Nanobody design review: a SnoaL-like protein from Paraburkholderia

The starting design is a 112-residue nanobody with no well-defined position on its target, a SnoaL-like protein from an unclassified Paraburkholderia. All structures and binding outcomes here come from a structure prediction model, and none is measured in an assay.

Target sequence: MEKDSTFDQLLSKQALHELVTLYGRAADRGDAGLFASAYHPDATVVSGSYTGPASEFVDLAIGWVRAKVRTYHQFSNELFAVRGDEAIGECYCLCVATQLIDGVPMDNLSGGRYLDRFERRNGIWKFSHRTFVLDWVIEQPSNSKKYPGPRGDWAPHDLVYQHWAAFSNIHGEGNE

Starting design: EVQLVESGGGLVQAGGSLRLSCVASGITGGLRGMAWYRQPPGNERDWVATIGKESAIYADSVKGRFTVSRDNAKNTLYLQMNSLEPEDTATYYCWDIYRDIWGQGTLVTVSS

Folding the sequences together gives this model.
Amino acid sequence: MEKDSTFDQLLSKQALHELVTLYGRAADRGDAGLFASAYHPDATVVSGSYTGPASEFVDLAIGWVRAKVRTYHQFSNELFAVRGDEAIGECYCLCVATQLIDGVPMDNLSGGRYLDRFERRNGIWKFSHRTFVLDWVIEQPSNSKKYPGPRGDWAPHDLVYQHWAAFSNIHGEGNE
Amino acid sequence: EVQLVESGGGLVQAGGSLRLSCVASGITGGLRGMAWYRQPPGNERDWVATIGKESAIYADSVKGRFTVSRDNAKNTLYLQMNSLEPEDTATYYCWDIYRDIWGQGTLVTVSS
Repeated sequence: MEKDSTFDQLLSKQALHELVTLYGRAADRGDAGLFASAYHPDATVVSGSYTGPASEFVDLAIGWVRAKVRTYHQFSNELFAVRGDEAIGECYCLCVATQLIDGVPMDNLSGGRYLDRFERRNGIWKFSHRTFVLDWVIEQPSNSKKYPGPRGDWAPHDLVYQHWAAFSNIHGEGNE
Repeated sequence: EVQLVESGGGLVQAGGSLRLSCVASGITGGLRGMAWYRQPPGNERDWVATIGKESAIYADSVKGRFTVSRDNAKNTLYLQMNSLEPEDTATYYCWDIYRDIWGQGTLVTVSS
């Protein structure tokens, strides 16, 4: 398919959308392999007090996430601009991170934006740079223990891994 | 096969220090992100610290008292524990984040 054609633009933006979406799953399931796979080897990150290689960020972030009771990332308001094998994007993120503070589960609810650069290498789109910009935070006691039902879990035990198994990891494969 | 083996646990008085080691064997490609967790008797496993290639983050309960470090040539992770308190009594585990592999643990007992 020719670069920058109408179809290449549409397919590229869909690939970028799925990359952003799978990044959220990787973070929320503590899935280190999936999280690392979202970045090119030489990618960089700015997030909170961290500035540096994405490879180190992945290791620290997965450790940080696994230290929580849970995290939940919701992405929206996506804009992408694609030019050949390069792209930029932005998206909004709502995140809940729940941690125990003196034995009490506390929800940290935050809103922010990701400012992204992407590159297509060997036909595969990945992040080349990702900046997170924090816009607001609310902290409050968590009430989720009061409600029954299946719960989220870490990779590979979360129900999502069994759910997609019938399609041979089609969404994991879509980003290679 | 990759294996993680912790050592250095034991009995220590409050205010004392211990240094734990976690030796990784069967590694191809070196260590990436590593972490220490602990499980107090009769309780769930709690996060202690995470270390990347060049930086580390700590649980608030141990910040300033514990230091995690690594020796990449020996594929070894360390946890230096100072100013120990009875609440630090637990079995300490190392975790290879990327490979999702846990060690068997080493018991630390802090007496009053």

Residues are numbered sequentially along each chain, not by an antibody scheme. Each variant is made from the parent sequence, meaning the best design up to that point, and all mutations are in the binder.

Variant 1. Glycine 33 in CDR1 goes to glutamate and serine 55 in CDR2 to glutamine; neither has assignable contacts beforehand. Versus the parent sequence, the pair is predicted to bind worse and is dropped. The binder's placement remains uncertain, so contacts cannot explain the loss.

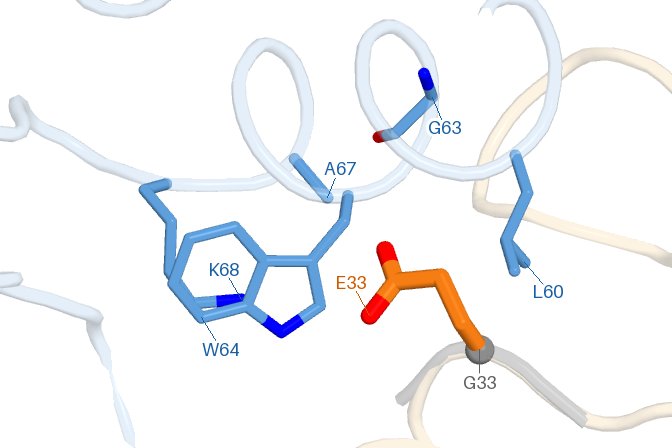
Glycine 33 (gray) to glutamate (orange), with the parent laid onto the variant's pose and target Leu60, Gly63, Trp64, Ala67 and Lys68 in blue. The close-ups each come from a single predicted structure, whose polar contacts are dashed; the text counts only contacts that most of the models share.

Variant 2. Threonine 50 in CDR2, which has no established partner on the target, goes to tyrosine. Given this mutation, the model expects diminished binding, and threonine stays. With neither design reliably docked, the structural cause is unknown.

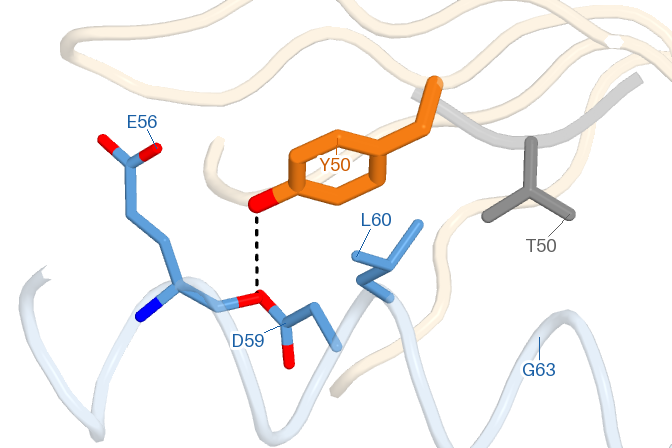
Threonine 50 to tyrosine, with target Glu56, Asp59, Leu60 and Gly63.

Variant 3. Glycine 52 in CDR2, also without defined contacts, goes to alanine. For this variant, the modelled interface binds far better, and it becomes the parent sequence. The binder now settles on a target helix, with Ala52 against target Glu56, Asp59 and Leu60. The added methyl group probably fills a small space there, and alanine may also steady the loop by allowing fewer backbone conformations than glycine.

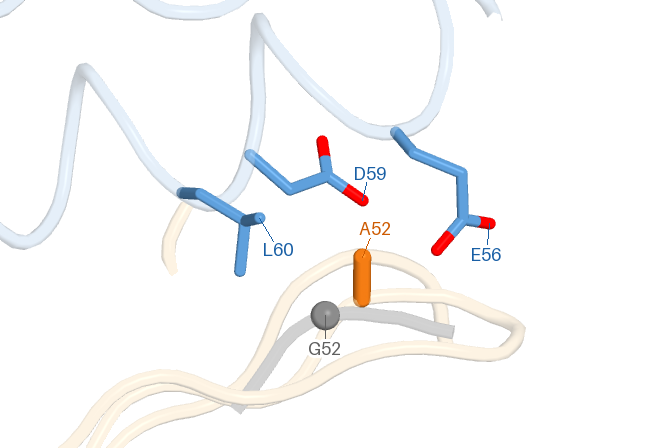
Glycine 52 to alanine, with target Glu56, Asp59 and Leu60.

Variant 4. Serine 55 goes to leucine and alanine 56 to valine in CDR2, and tyrosine 98 to asparagine in CDR3. The serine hydrogen-bonds to target Glu56 through both backbone and side chain, and the alanine grazes target Leu60. The tyrosine lies against target Ala32, Gly33 and Asp59, hydrogen-bonding to the last. Predicted binding is far worse than the parent's, and the set is discarded. The defined pose disappears, plausibly because a bonding hydroxyl and a broad ring are lost together.

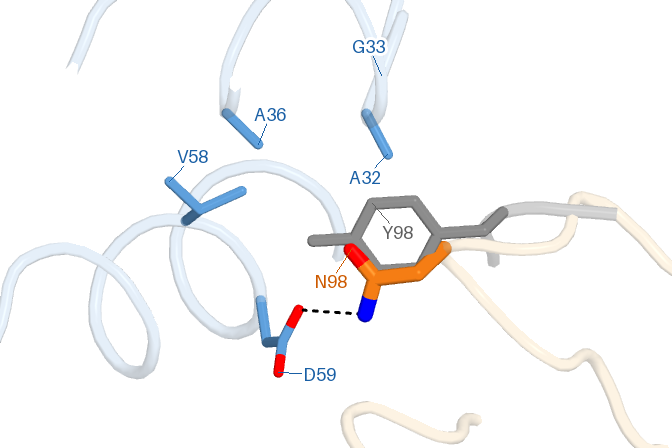
Tyrosine 98 to asparagine, with target Ala32, Gly33, Ala36, Val58 and Asp59.

Variant 5. Glutamate 54 goes to lysine in CDR2, and tryptophan 95 to tyrosine and tyrosine 98 to tryptophan in CDR3. Glu54 touches target Glu56 and bonds to it through the backbone, Trp95 rests on target Arg66, and Tyr98 covers target Ala32, Gly33 and Asp59. Given these mutations, the model expects improved binding, and all three carry forward. Lys54 keeps the backbone bond, and Tyr95 adds a hydrogen bond to its contact with Arg66. Trp98 still bonds to Asp59 while spanning target Ala32, Gly33 and Ala36. Less repulsion between glutamates, the new bond and the wider ring could each contribute, but none is isolated.

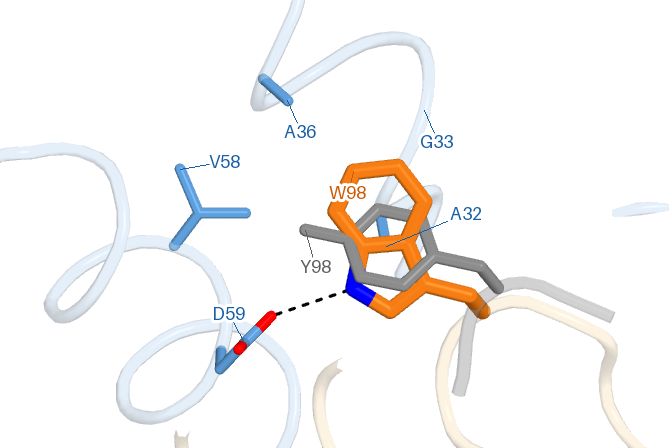
Tyrosine 98 to tryptophan, with target Ala32, Gly33, Ala36, Val58 and Asp59.

Variant 6. Arginine 32 in CDR1 goes to lysine and isoleucine 97 in CDR3 to glutamine. The arginine only brushes target Asp59, while the isoleucine sits against target Ile62. Compared with the parent sequence, this variant is predicted to bind better and replaces it. Lys32 remains marginal, Gln97 keeps the Ile62 contact and hydrogen-bonds to the Asp59 backbone, and binder Ile57 gains contact with target Trp64. An amide that both packs and bonds may suit this spot, though the gain belongs to the pair.

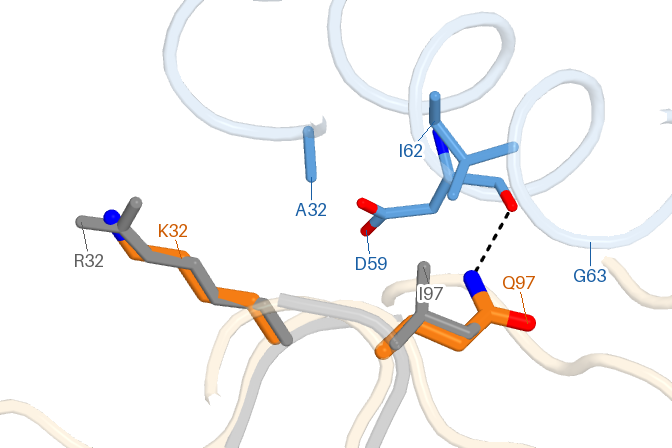
Isoleucine 97 to glutamine and arginine 32 to lysine, with target Ala32, Asp59, Ile62 and Gly63.

Variant 7. Lysine 54 goes to leucine, serine 55 to asparagine and tyrosine 95 to proline. The first two hold target Glu56, and the tyrosine holds target Arg66. For this variant, the computed interface binds far worse, so the parent stands. Both CDR2 positions keep their hydrogen bonds, and Asn55 even adds packing against target Glu56 and Leu60. Pro95, however, makes no lasting contact, and binder Gln97 loses its bond to the target backbone. This suggests that proline disturbs CDR3, although it is not tested alone.

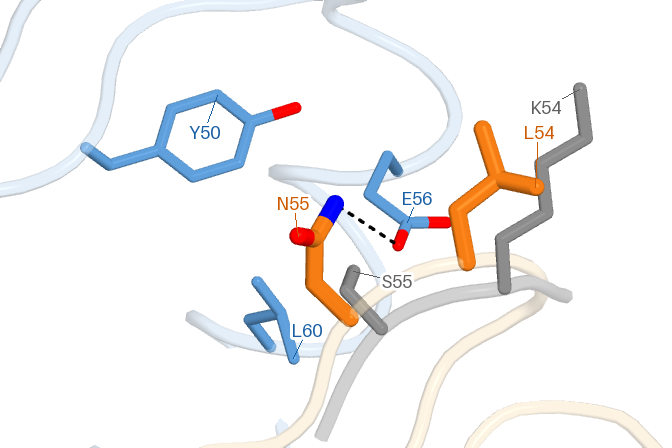
Serine 55 to asparagine and lysine 54 to leucine, with target Tyr50, Glu56 and Leu60.

Variant 8. Serine 55 goes to aspartate, alanine 56 to methionine and tyrosine 95 to isoleucine. Their target partners are Glu56, Leu60 (lightly) and Arg66, respectively. Given this set, the model expects greatly diminished binding, and it is dropped. The binder no longer docks reliably. Aspartate would put a negative charge beside Glu56, and isoleucine's side chain cannot hydrogen-bond to Arg66; either could matter, as could methionine's bulk.

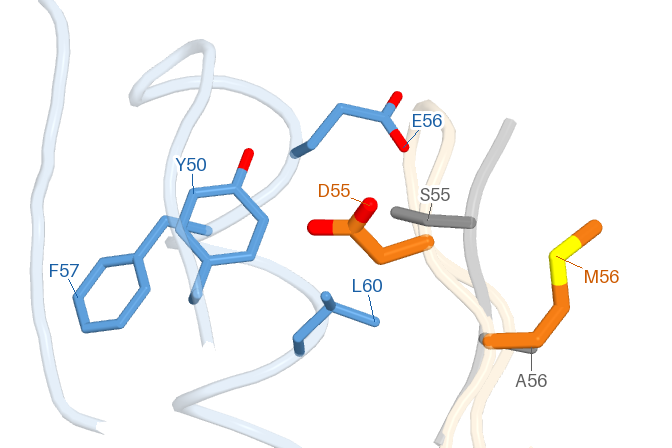
Serine 55 to aspartate and alanine 56 to methionine, laid onto the parent's pose, with target Tyr50, Glu56, Phe57 and Leu60.

Variant 9. Lysine 54, which leans on target Glu56 and bonds to it through the backbone, goes to asparagine. For this variant, predicted binding is about the same, and lysine stays. Asn54 keeps both contacts and adds a side-chain hydrogen bond to Glu56. That bond may merely replace one to water, which would explain the lack of a clear gain.

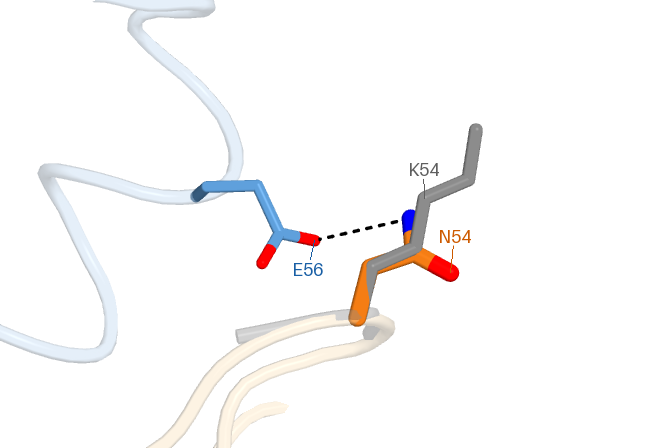
Lysine 54 to asparagine, with target Glu56.

Variant 10. Tyrosine 95, which lies against target Arg66 and hydrogen-bonds to it, goes to lysine. Versus the parent sequence, the mutation is predicted to bind worse and is not kept. Lys95 loses both interactions and brings a positive charge close to the arginine, so repulsion probably compounds the lost contact.

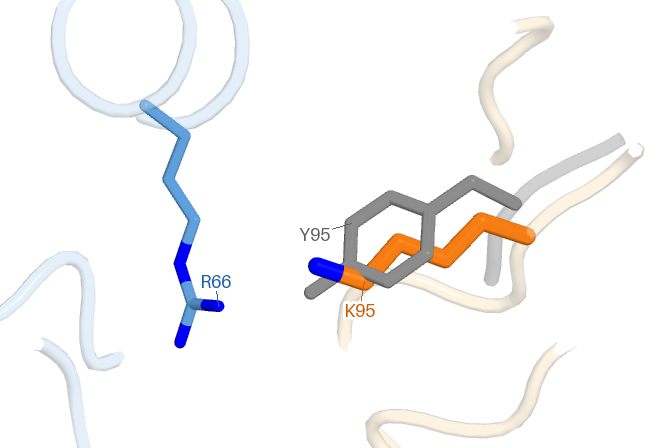
Tyrosine 95 to lysine, with target Arg66.

Variant 11. Lysine 53 in CDR2, whose backbone hydrogen-bonds to target Glu56, goes to asparagine. Given this mutation, the model expects essentially unaltered binding, and the parent is retained. Asn53 makes the same bond, although neighbouring Lys54 stops packing against Glu56. Position 53 seems to work mainly through its backbone, which either residue supplies.

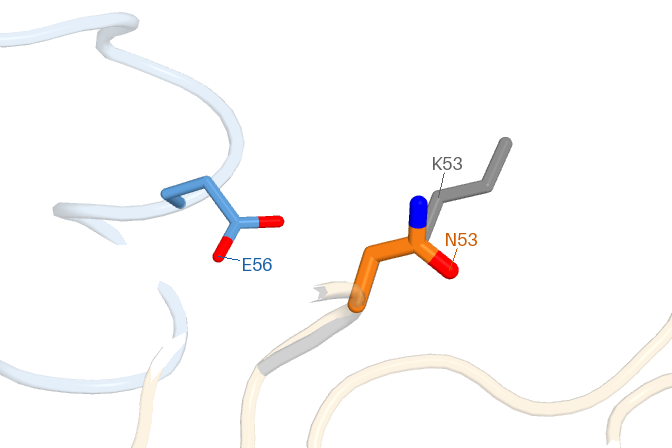
Lysine 53 to asparagine, with target Glu56.

Variant 12. Glycine 33 goes to valine and tyrosine 95 to phenylalanine. The glycine's backbone hydrogen-bonds to target Asp59, and the tyrosine engages target Arg66. For this variant, the modelled interface binds far worse, and neither mutation is kept. No dependable pose remains. Valine may crowd the backbone's approach to Asp59, while phenylalanine lacks the hydroxyl for bonding to Arg66; their effects cannot be separated.

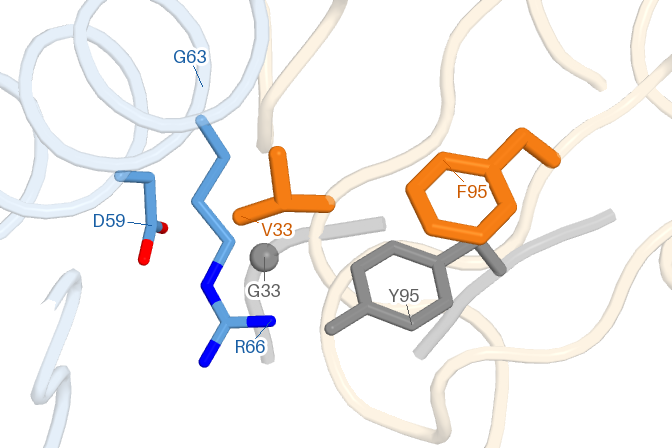
Glycine 33 to valine and tyrosine 95 to phenylalanine, with target Asp59, Gly63 and Arg66.

Variant 13. Glycine 33 goes to tyrosine, tyrosine 95 to glutamine and glutamine 97 to tyrosine. In the parent, positions 33 and 97 bond to target Asp59, position 97 also meets target Ile62, and position 95 holds target Arg66. Against that parent, the variant is predicted to bind far worse and is set aside. Its placement is unresolved, perhaps because two large rings crowd the Asp59 region while the ring at Arg66 is removed.

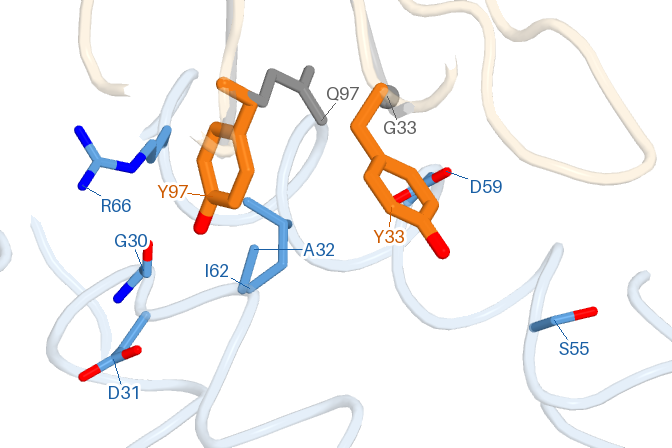
Glutamine 97 to tyrosine and glycine 33 to tyrosine, laid onto the parent's pose, with target residues including Ala32, Asp59, Ile62 and Arg66.

Variant 14. Threonine 50, which rests on target Gly63, goes to arginine. Given this single mutation, the model expects sharply diminished binding, and threonine stays. The binder loses its defined seat on the helix. Because a glycine lets a partner approach closely, the space over Gly63 probably fits threonine but not a long, charged side chain.

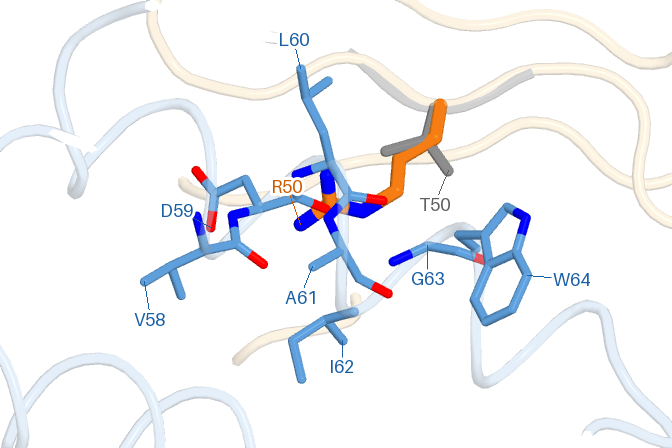
Threonine 50 to arginine, laid onto the parent's pose, with target Val58 through Trp64.

Variant 15. Threonine 50 goes to arginine, isoleucine 57 in CDR2 to alanine and tryptophan 98 to isoleucine. On the target, the threonine meets Gly63, the isoleucine Leu60 and Trp64, and the tryptophan Ala32, Gly33, Ala36 and Asp59. For this variant, computed binding is far worse, and the parent stands. The model cannot place it with confidence. Arg50 does this by itself, so the cost of shrinking the other two side chains is unknown.

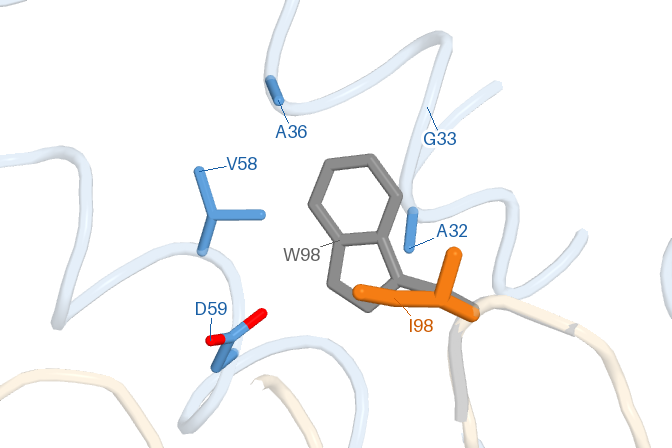
Tryptophan 98 to isoleucine, laid onto the parent's pose, with target Ala32, Gly33, Ala36, Val58 and Asp59.

Variant 16. Alanine 52 and serine 55 both go to tyrosine. The alanine nestles among target Glu56, Asp59 and Leu60, and the serine bonds to that same glutamate. Versus the parent sequence, the pair is predicted to bind far worse and is dropped. No clear pose emerges. A ring likely overfills the space at position 52, though losing the serine may also count.

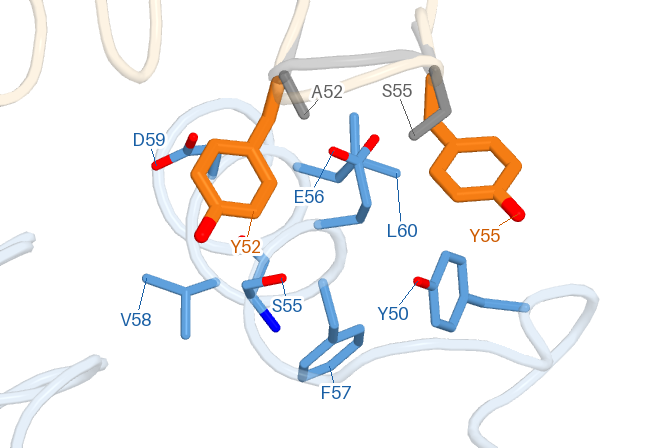
Alanine 52 and serine 55 to tyrosine, laid onto the parent's pose, with target Tyr50 and Ser55 through Leu60.

Variant 17. Alanine 52 goes to phenylalanine and aspartate 100 in CDR3 to glutamate. The alanine touches target Glu56, Asp59 and Leu60, and the aspartate forms a salt bridge with target Arg66. Given both mutations, the model expects much weaker binding, and neither is kept. The docking becomes uncertain. Bulk at position 52 is the likelier cause, since glutamate preserves the charge, but its extra length could also upset the salt bridge.

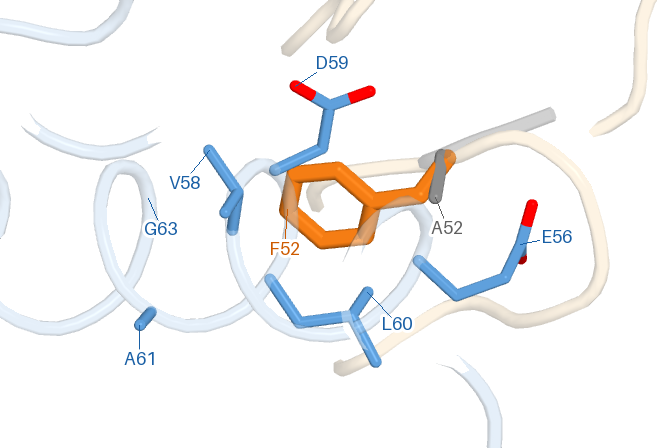
Alanine 52 to phenylalanine, laid onto the parent's pose, with target residues including Glu56, Asp59 and Leu60.

The best design overall is variant 6, which has a confidently modelled interface and is predicted to bind far better than the start. It differs from the start by Lys32, Ala52, Lys54, Tyr95, Gln97 and Trp98.

Final design: EVQLVESGGGLVQAGGSLRLSCVASGITGGLKGMAWYRQPPGNERDWVATIAKKSAIYADSVKGRFTVSRDNAKNTLYLQMNSLEPEDTATYYCYDQWRDIWGQGTLVTVSS

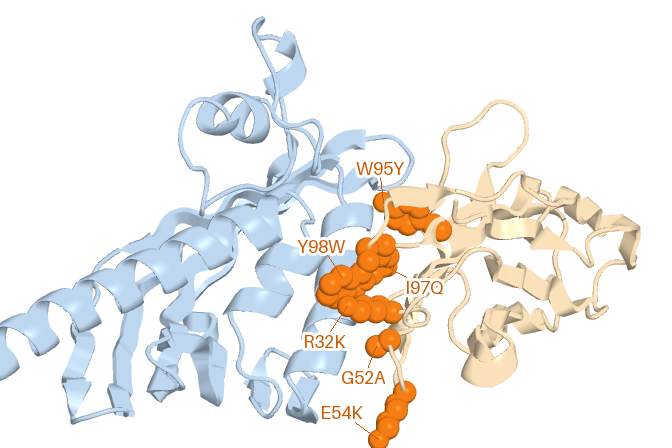
The whole final complex, with the target pale blue, the binder pale orange and side chains that differ from the start as orange spheres.

The predictions favor a binder that fits closely along the target's helical stretch from Glu56 to Ala67, with small residues at the centre. Alanine at binder position 52 is the clearest single gain. Thr50 sits over target Gly63, and binder Gly33 offers its backbone to target Asp59. The backbone of binder residues 53 to 55 and the Ser55 hydroxyl hold target Glu56, with lysine or asparagine serving about equally at 53 or 54.

Around that centre, the favored design uses larger hydrophobic side chains: Ile57 against target Leu60 and Trp64, framework Trp47 against target Ala67, and Trp98 across target Ala32, Gly33 and Ala36. Trp98 and Gln97 also hydrogen-bond to target Asp59, while the ring and hydroxyl of Tyr95 and the negative charge of Asp100 complement target Arg66. Most of these preferences rest on modelled contacts and grouped mutations, so they are less certain.

The predictions argue directly against arginine or tyrosine at binder position 50 and lysine at 95. From grouped mutations only, they also discourage large rings at 52, any enlargement of binder Gly33, replacing Ser55, and giving up the aromatic ring at 98.